The binder covers a patch made mostly of loops on a bacterial discoidin domain-containing protein. The surface mixes exposed aromatic and small nonpolar side chains with a few charged ones and stretches of accessible backbone.

Target sequence: MLSRGKPVTVSSVEPGSAHAAANAVDGNTTTRWGSAYADPQWISVDLGASRTLDRVRLTWEAAYARAYQVQVSPDNVTWSPVHTTTTGDGGVDDIAISATGRYLRVQCTQRALPAYGYSLWELEVHGS

The starting design is a helical minibinder of 83 residues: SIKKGLKIIFYLIKHSKDYAAIINLLDKTIKKLGAVDKDFENMIKRLKKDKNVSEEKRKKKLMNTYELGQRIYEKKMEEIKNQ

Backbone model:
Amino acid sequence: MLSRGKPVTVSSVEPGSAHAAANAVDGNTTTRWGSAYADPQWISVDLGASRTLDRVRLTWEAAYARAYQVQVSPDNVTWSPVHTTTTGDGGVDDIAISATGRYLRVQCTQRALPAYGYSLWELEVHGS
Amino acid sequence: SIKKGLKIIFYLIKHSKDYAAIINLLDKTIKKLGAVDKDFENMIKRLKKDKNVSEEKRKKKLMNTYELGQRIYEKKMEEIKNQ
Repeated sequence: MLSRGKPVTVSSVEPGSAHAAANAVDGNTTTRWGSAYADPQWISVDLGASRTLDRVRLTWEAAYARAYQVQVSPDNVTWSPVHTTTTGDGGVDDIAISATGRYLRVQCTQRALPAYGYSLWELEVHGS
Repeated sequence: SIKKGLKIIFYLIKHSKDYAAIINLLDKTIKKLGAVDKDFENMIKRLKKDKNVSEEKRKKKLMNTYELGQRIYEKKMEEIKNQ
């Protein structure tokens, strides 16, 4: 587990909520990150150094992403896609990847619930 | 109470295969709030029509619907608190 307790940045946090970015990496499946109710939204974790990444596990809340892309970056500016879906169905997405990068981002482009945003219980990044 | 009803529904999702009864109970429980939520209504409607999907997929969809119900409850309680 490379992501536990690491710095996280997000496009937004749902106004007036306690659903902060760090909730996605705190190892507590009863806390969540929740975005503003708009497209697109993203969540990015700084792994602290360039890492070899082999697995991403996303635990979605009801307001999941129907369409999202998992991306990696050496610099938090230039992003390379490593997984893309337009058919997300919520719950747990356990994704095998093969990448090297310091930053991992989930960029969400289509909300499953149009009246809501995006929400993750946990974002797990695995590797060495 | 609605809060107790939601706790019972969560337990039933984990421990019962009577999905039709659980779906109806969830629908009725959330309707007691008097809130209109089109996403919730659409999810309930789909759950009632999806009879020939795998147990795993039915349980996932039911849990997603329950979690939206929990959000609707929390939003309503916050509205009441701020009145």

All structures and binding outcomes here are computational estimates, and none has been measured. Each variant is built on the baseline, meaning the best design up to that point, and is compared with it.

At the start, the binder's loop residue Asp37, along with Asp39 in helix 3, meets the target loop running from Leu113 to Tyr116. Helix 4 supplies most of the other contacts. Its Lys60 and Asn64 engage target Asp89, its Glu67 lies against target Ala62, its Leu68 rests on target Leu113 and Tyr116, and its Arg71 reaches target Glu61 and Tyr116.

With Glu67→Leu, the binder's predicted association with the target improves. The original glutamate hydrogen-bonds to the backbone of target Ala62 and packs against that residue, but it also holds a negative charge close to target Glu61. Leucine gives up the hydrogen bond, keeps the packing and removes the clash of charges. Relief from repulsion probably outweighs the lost bond, and Leu67 enters the baseline.

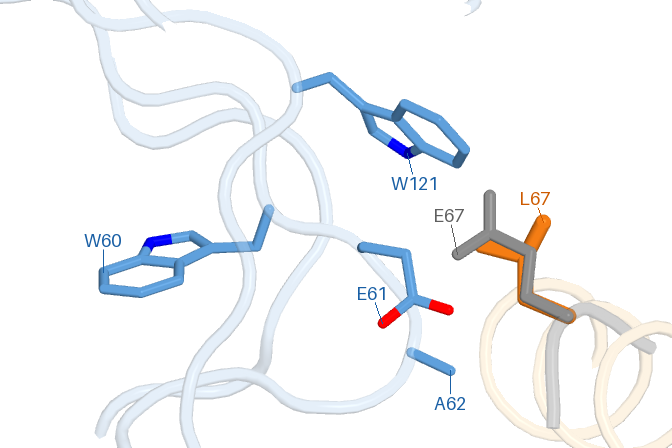
Glu67→Leu beside target Trp60, Glu61, Ala62 and Trp121, with the old side chain in gray, the new one in orange and target residues in blue. Throughout, dashed lines are the polar contacts of just the one model drawn; the text counts only contacts that most of the models share.

After Asn42→Asp, the binder is expected to show about the same affinity as the baseline. Neither side chain at this helix 3 position makes a lasting contact with the target, so the added charge has no evident partner there. The neighboring binder residue Met43 does settle against target Leu113, without a clear benefit. Asn42 stays.

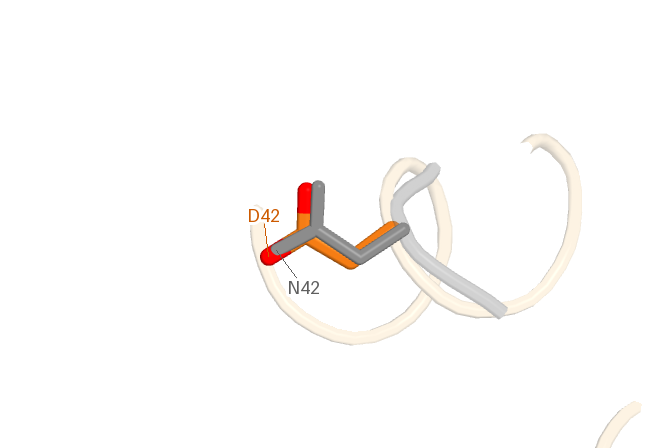
Asn42→Asp, with no target residue near enough to be drawn.

Variant Asp39→Glu has increased predicted affinity relative to the baseline. Aspartate already packs on target Leu113 and hydrogen-bonds to the backbone of Ala115. Glutamate preserves both interactions and also lies against target Ala115 and Tyr116. Its extra methylene seems to let it cover more of this loop while offering the same carboxylate to the backbone. Glu39 is carried forward alongside Leu67.

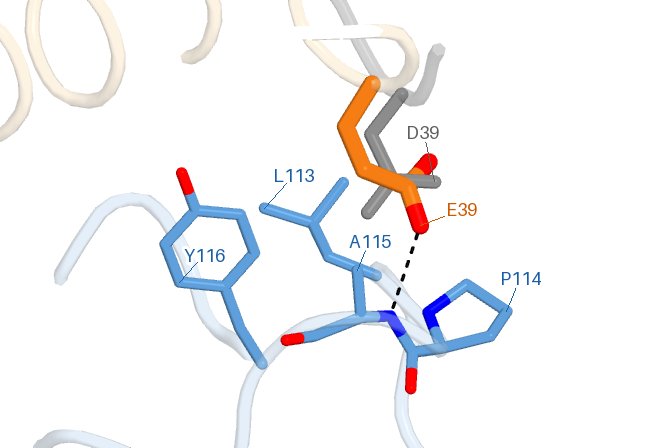
Asp39→Glu against target Leu113, Pro114, Ala115 and Tyr116.

In terms of binding, Lys28→Ser presumably leaves the binder on par with the baseline. The position is in helix 2, and neither lysine nor serine engages the target steadily, which fits the lack of an effect. Lys28 is retained.

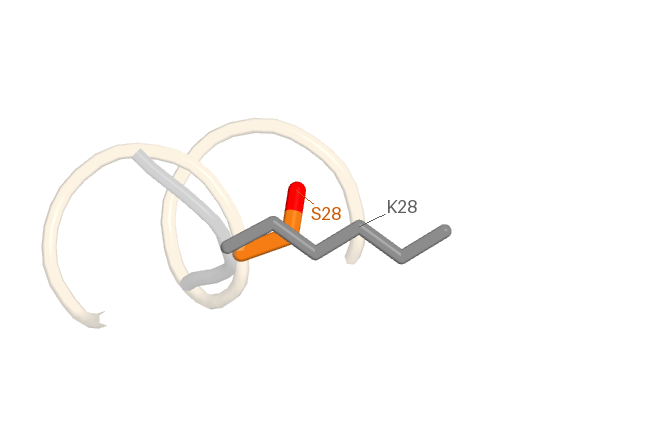
Lys28→Ser, with no target residue within drawing range.

With Leu68→Lys, the modelled association deteriorates sharply, and the binder can no longer be placed on the target with confidence. Leucine sits against the hydrophobic side chains of target Leu113 and Tyr116. Lysine would bring a charge into that nonpolar contact, and the cost of stripping away its water is a likely reason for the loss. The baseline keeps Leu68.

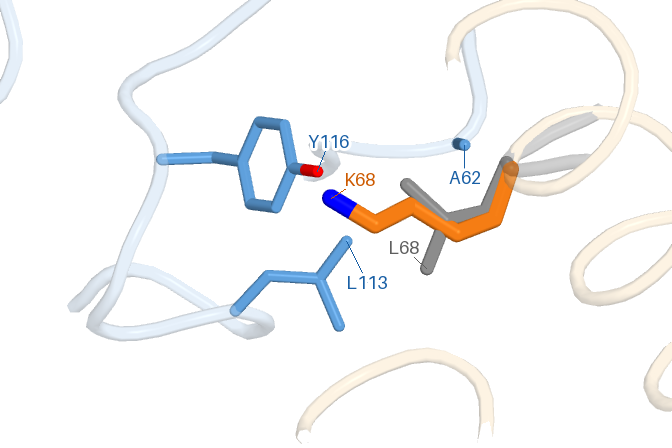
Leu68→Lys laid onto the earlier design's pose, near target Ala62, Leu113 and Tyr116.

After Arg71→Phe, the binder shows a large predicted loss in affinity and has no reliable docked position. The arginine forms a salt bridge with target Glu61 and packs on Tyr116, although it also lies near the like-charged target Arg32. A phenyl ring could in principle pack against the tyrosine, but it cannot pair with the glutamate. The result suggests that the salt bridge is worth more than the nearby repulsion costs, so Arg71 remains.

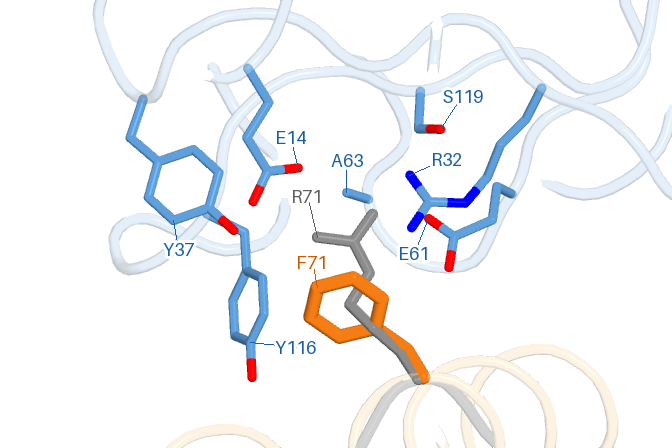
Arg71→Phe overlaid on the earlier pose, among target residues including Arg32, Tyr37, Glu61 and Tyr116.

Variant Arg71→Leu also has greatly decreased predicted affinity, this time with a complex that can be examined. Leucine still packs on target Tyr116, but the salt bridge to Glu61 is gone, and binder Asn64 loses the packing it has in the baseline against target Tyr64. New contacts appear elsewhere: binder Lys60 hydrogen-bonds to the backbone of target Gly90, while binder Glu74 and Lys75 form salt bridges with target Arg32 and Glu14, respectively. These do not compensate, which again points to the pairing with Glu61 as important. The mutation is dropped.

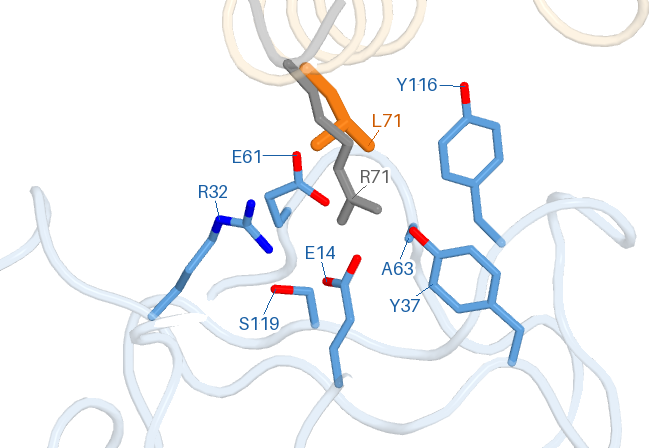
Arg71→Leu with target Glu14, Arg32, Glu61, Tyr116 and their neighbors.

For binding the target, Glu39→Ala/Asn64→Ser/Arg71→Glu presumably makes the binder far inferior to the baseline, and no dependable complex emerges. Alanine lacks the reach and the carboxylate that Glu39 uses on the target's Ala115 loop. Serine may be too short to reproduce the hydrogen bond from Asn64 to the backbone of target Asp89. Glutamate at 71 would face target Glu61 with a like charge. Given the earlier variants, losing the arginine could be enough, but the effects cannot be separated and none of the mutations is kept.

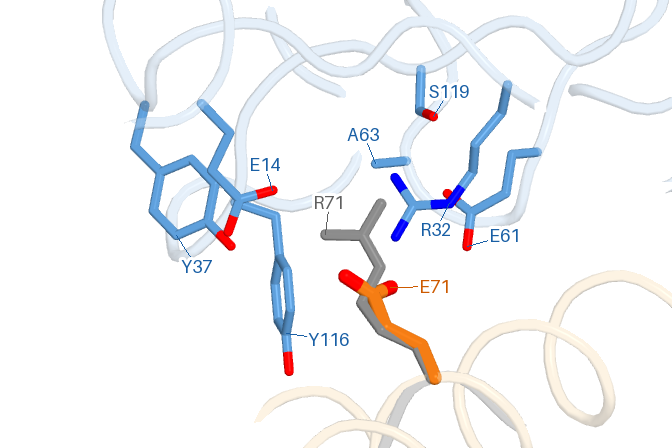
Arg71→Glu placed on the earlier design's pose, with target Arg32, Glu61 and Tyr116 among the residues shown.

With Leu67→Tyr/Leu68→Gln/Arg71→Val, the computed association falls steeply and the binding mode becomes uncertain. These mutations alter the face of helix 4 that meets the target. Tyrosine adds bulk beside target Ala62, glutamine puts a polar amide where leucine meets target Leu113 and Tyr116, and valine cannot form the salt bridge with target Glu61. Because Arg71 is again replaced, the result says little about tyrosine or glutamine individually. The baseline is unchanged.

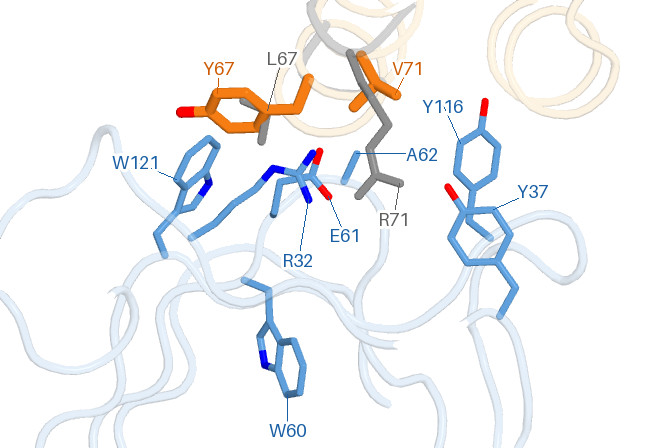
Leu67→Tyr and Arg71→Val superimposed on the earlier pose, near target Arg32, Trp60, Glu61, Ala62 and Tyr116.

After Phe10→Lys/Met43→Leu/Tyr66→Trp, the binder is predicted to gain affinity over the baseline. Position 10 in helix 1 and position 66 in helix 4 have no persistent target contact before or after, and position 43 only grazes target Leu113 as either methionine or leucine. The contacts at these positions do not explain the gain, and no single mutation can be credited. All three join the baseline, in which binder Leu67 now packs on target Glu61 as well as Ala62.

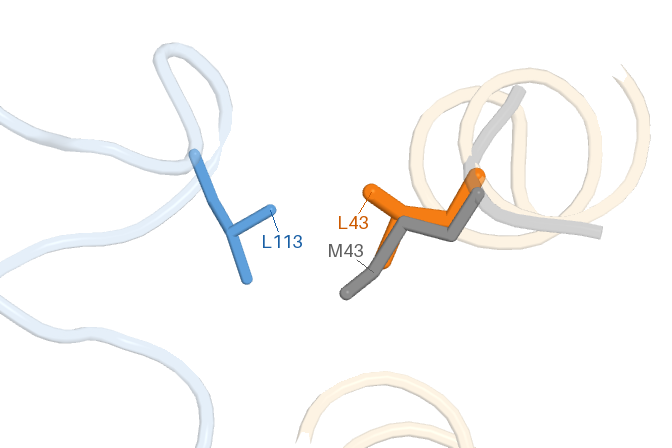
Met43→Leu next to target Leu113.

Variant Asp37→Asn/Leu43→Lys/Leu67→Val has much lower predicted affinity than the baseline and yields no trustworthy pose. Asp37 packs on target Tyr116 and hydrogen-bonds to it, and a neutral amide may be a weaker partner than the carboxylate. Lysine at 43 introduces charge near the hydrophobic target Leu113. Valine at 67 is shorter than leucine and less suited to a helix. Any of these could contribute, and the set is discarded.

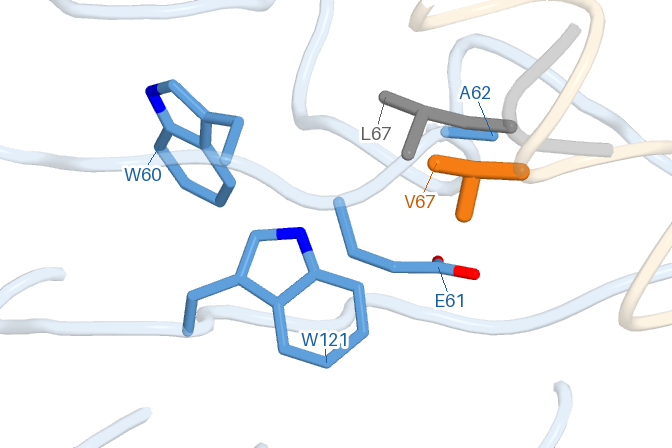
Leu67→Val near target Trp60, Glu61, Ala62 and Trp121.

In binding terms, Val36→Glu/Glu39→Phe/Leu43→Gln is expected to leave the binder well below the baseline, with its placement on the target unresolved. Val36 is a loop residue with no steady target contact, and Leu43 is peripheral. The most direct change is at 39, where phenylalanine is bulkier than glutamate and its side chain cannot hydrogen-bond to the backbone of target Ala115. That is a plausible cause, though it is not tested alone. The baseline stands.

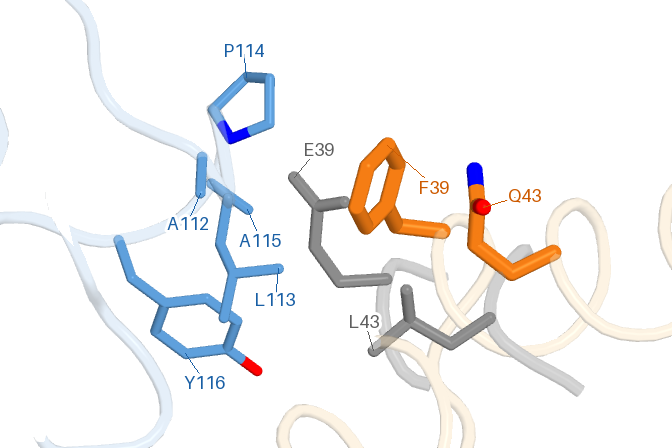
Glu39→Phe and Leu43→Gln along the target stretch from Ala112 to Tyr116.

With Lys14→Arg/His15→Arg/Asn64→Leu, the modelled association weakens. The helix 1 positions, 14 and 15, stay out of regular contact with the target. Leucine at 64 keeps the packing on target Tyr64 but loses the hydrogen bond to the backbone of Asp89. Binder Leu67 also slips off target Glu61, while binder Arg71 gains a salt bridge with target Glu14. The missing hydrogen bond may contribute, although the accompanying mutations prevent a firm assignment. None is adopted.

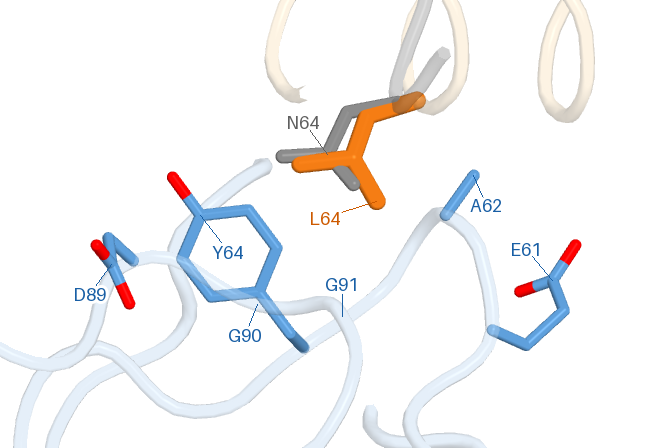
Asn64→Leu among target Glu61, Ala62, Tyr64, Asp89, Gly90 and Gly91.

After Asp37→Ile/Glu39→Ile/Leu67→Ile, the binder suffers a major predicted loss in affinity, and no convincing arrangement with the target is found. Isoleucine side chains cannot make the hydrogen bonds from position 37 to target Tyr116 or from position 39 to the backbone of target Ala115. At 67, the branch moves closer to the helix backbone and may alter the fit against target Glu61 and Ala62. Added hydrophobicity does not appear to replace these specific interactions, and the baseline is kept.

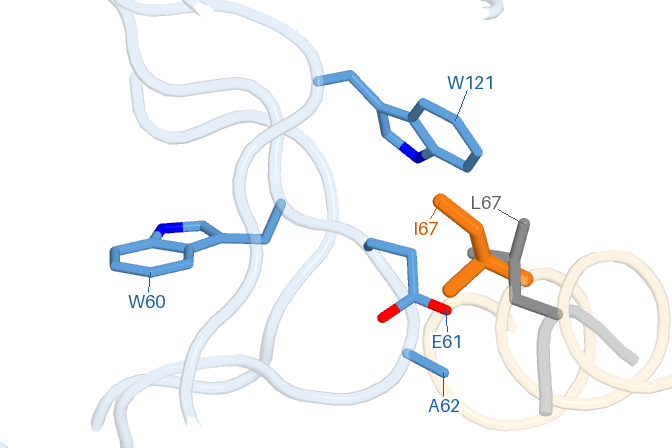
Leu67→Ile set onto the earlier design's pose, beside target Trp60, Glu61, Ala62 and Trp121.

Variant Asn64→Lys shows a steep decrease in computed affinity. Like asparagine, lysine packs on target Tyr64 and hydrogen-bonds to the backbone of Asp89, so the contacts at this position do not account for the drop. The differences lie elsewhere. Binder Lys60 loses its packing on target Asp89, binder Leu67 loses its packing on target Glu61, and binder Arg71 now packs on target Arg32 and hydrogen-bonds to Tyr37. The longer, charged side chain may shift how helix 4 sits, which suggests that the hydrogen bond alone is not enough. Asn64 stays.

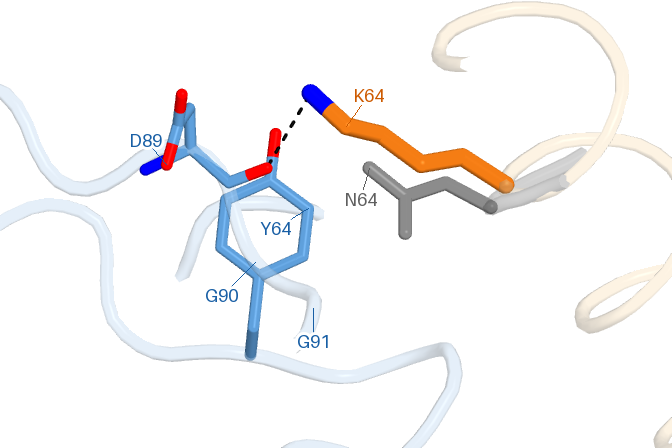
Asn64→Lys beside target Tyr64, Asp89, Gly90 and Gly91.

As for binding the target, Lys32→Leu/Asn64→Leu/Leu67→Ala presumably makes the binder much weaker than the baseline. Binder position 32, in helix 2, makes no sustained target contact with either residue. Leu64 again packs on target Tyr64 without the hydrogen bond to Asp89, and Ala67 touches target Ala62 but no longer reaches Glu61. The loss is larger than in the earlier variant containing Leu64, consistent with a cost for shrinking position 67, although the other mutations differ too. This set is not carried forward.

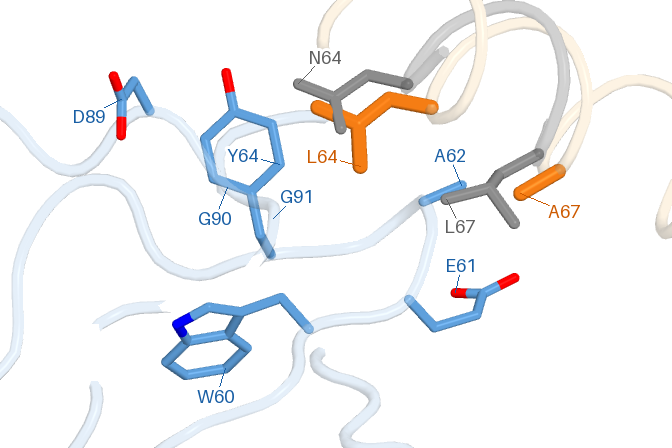
Asn64→Leu and Leu67→Ala with target Trp60, Glu61, Ala62, Tyr64 and Asp89 to Gly91.

The best design overall carries Phe10→Lys/Asp39→Glu/Met43→Leu/Tyr66→Trp/Glu67→Leu. It is predicted to bind far better than the starting design, and its interface is modelled with confidence.

Final sequence: SIKKGLKIIKYLIKHSKDYAAIINLLDKTIKKLGAVDKEFENLIKRLKKDKNVSEEKRKKKLMNTWLLGQRIYEKKMEEIKNQ

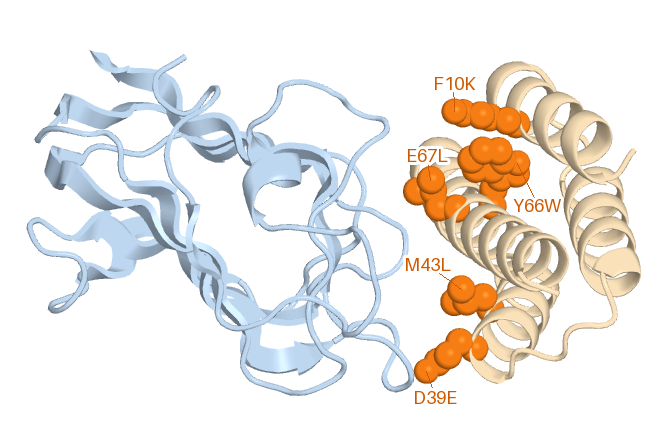
The final complex, with the target in pale blue, the binder in pale orange and the side chains that differ from the start as orange spheres.

For this target, the predictions favor a binder that surrounds the Leu113 to Tyr116 loop with both nonpolar packing and well-placed hydrogen bonds. That means leucine at binder position 68 and glutamate at 39, long enough to lie along the loop while bonding to its backbone. Near target Glu61 and Ala62, they favor leucine over glutamate at 67, and arginine at 71 to pair with Glu61 while packing on Tyr116. Beside target Tyr64 and Asp89, the compact, neutral asparagine at 64 fares best of the residues tried.

Binder Asp37, bonded to target Tyr116, and Lys60, paired with target Asp89, complete the interface, though the first is changed only in combination and the second never. Lys10, Leu43 and Trp66 are supported only as a group, and positions 28 and 42 tolerate the substitutions tried. The changes the predictions argue against are an acid facing target Glu61, lysine at 64 or 68, any of the tested replacements for Arg71 and, more tentatively, nonpolar side chains in place of the hydrogen-bonding residues at 37, 39 and 64.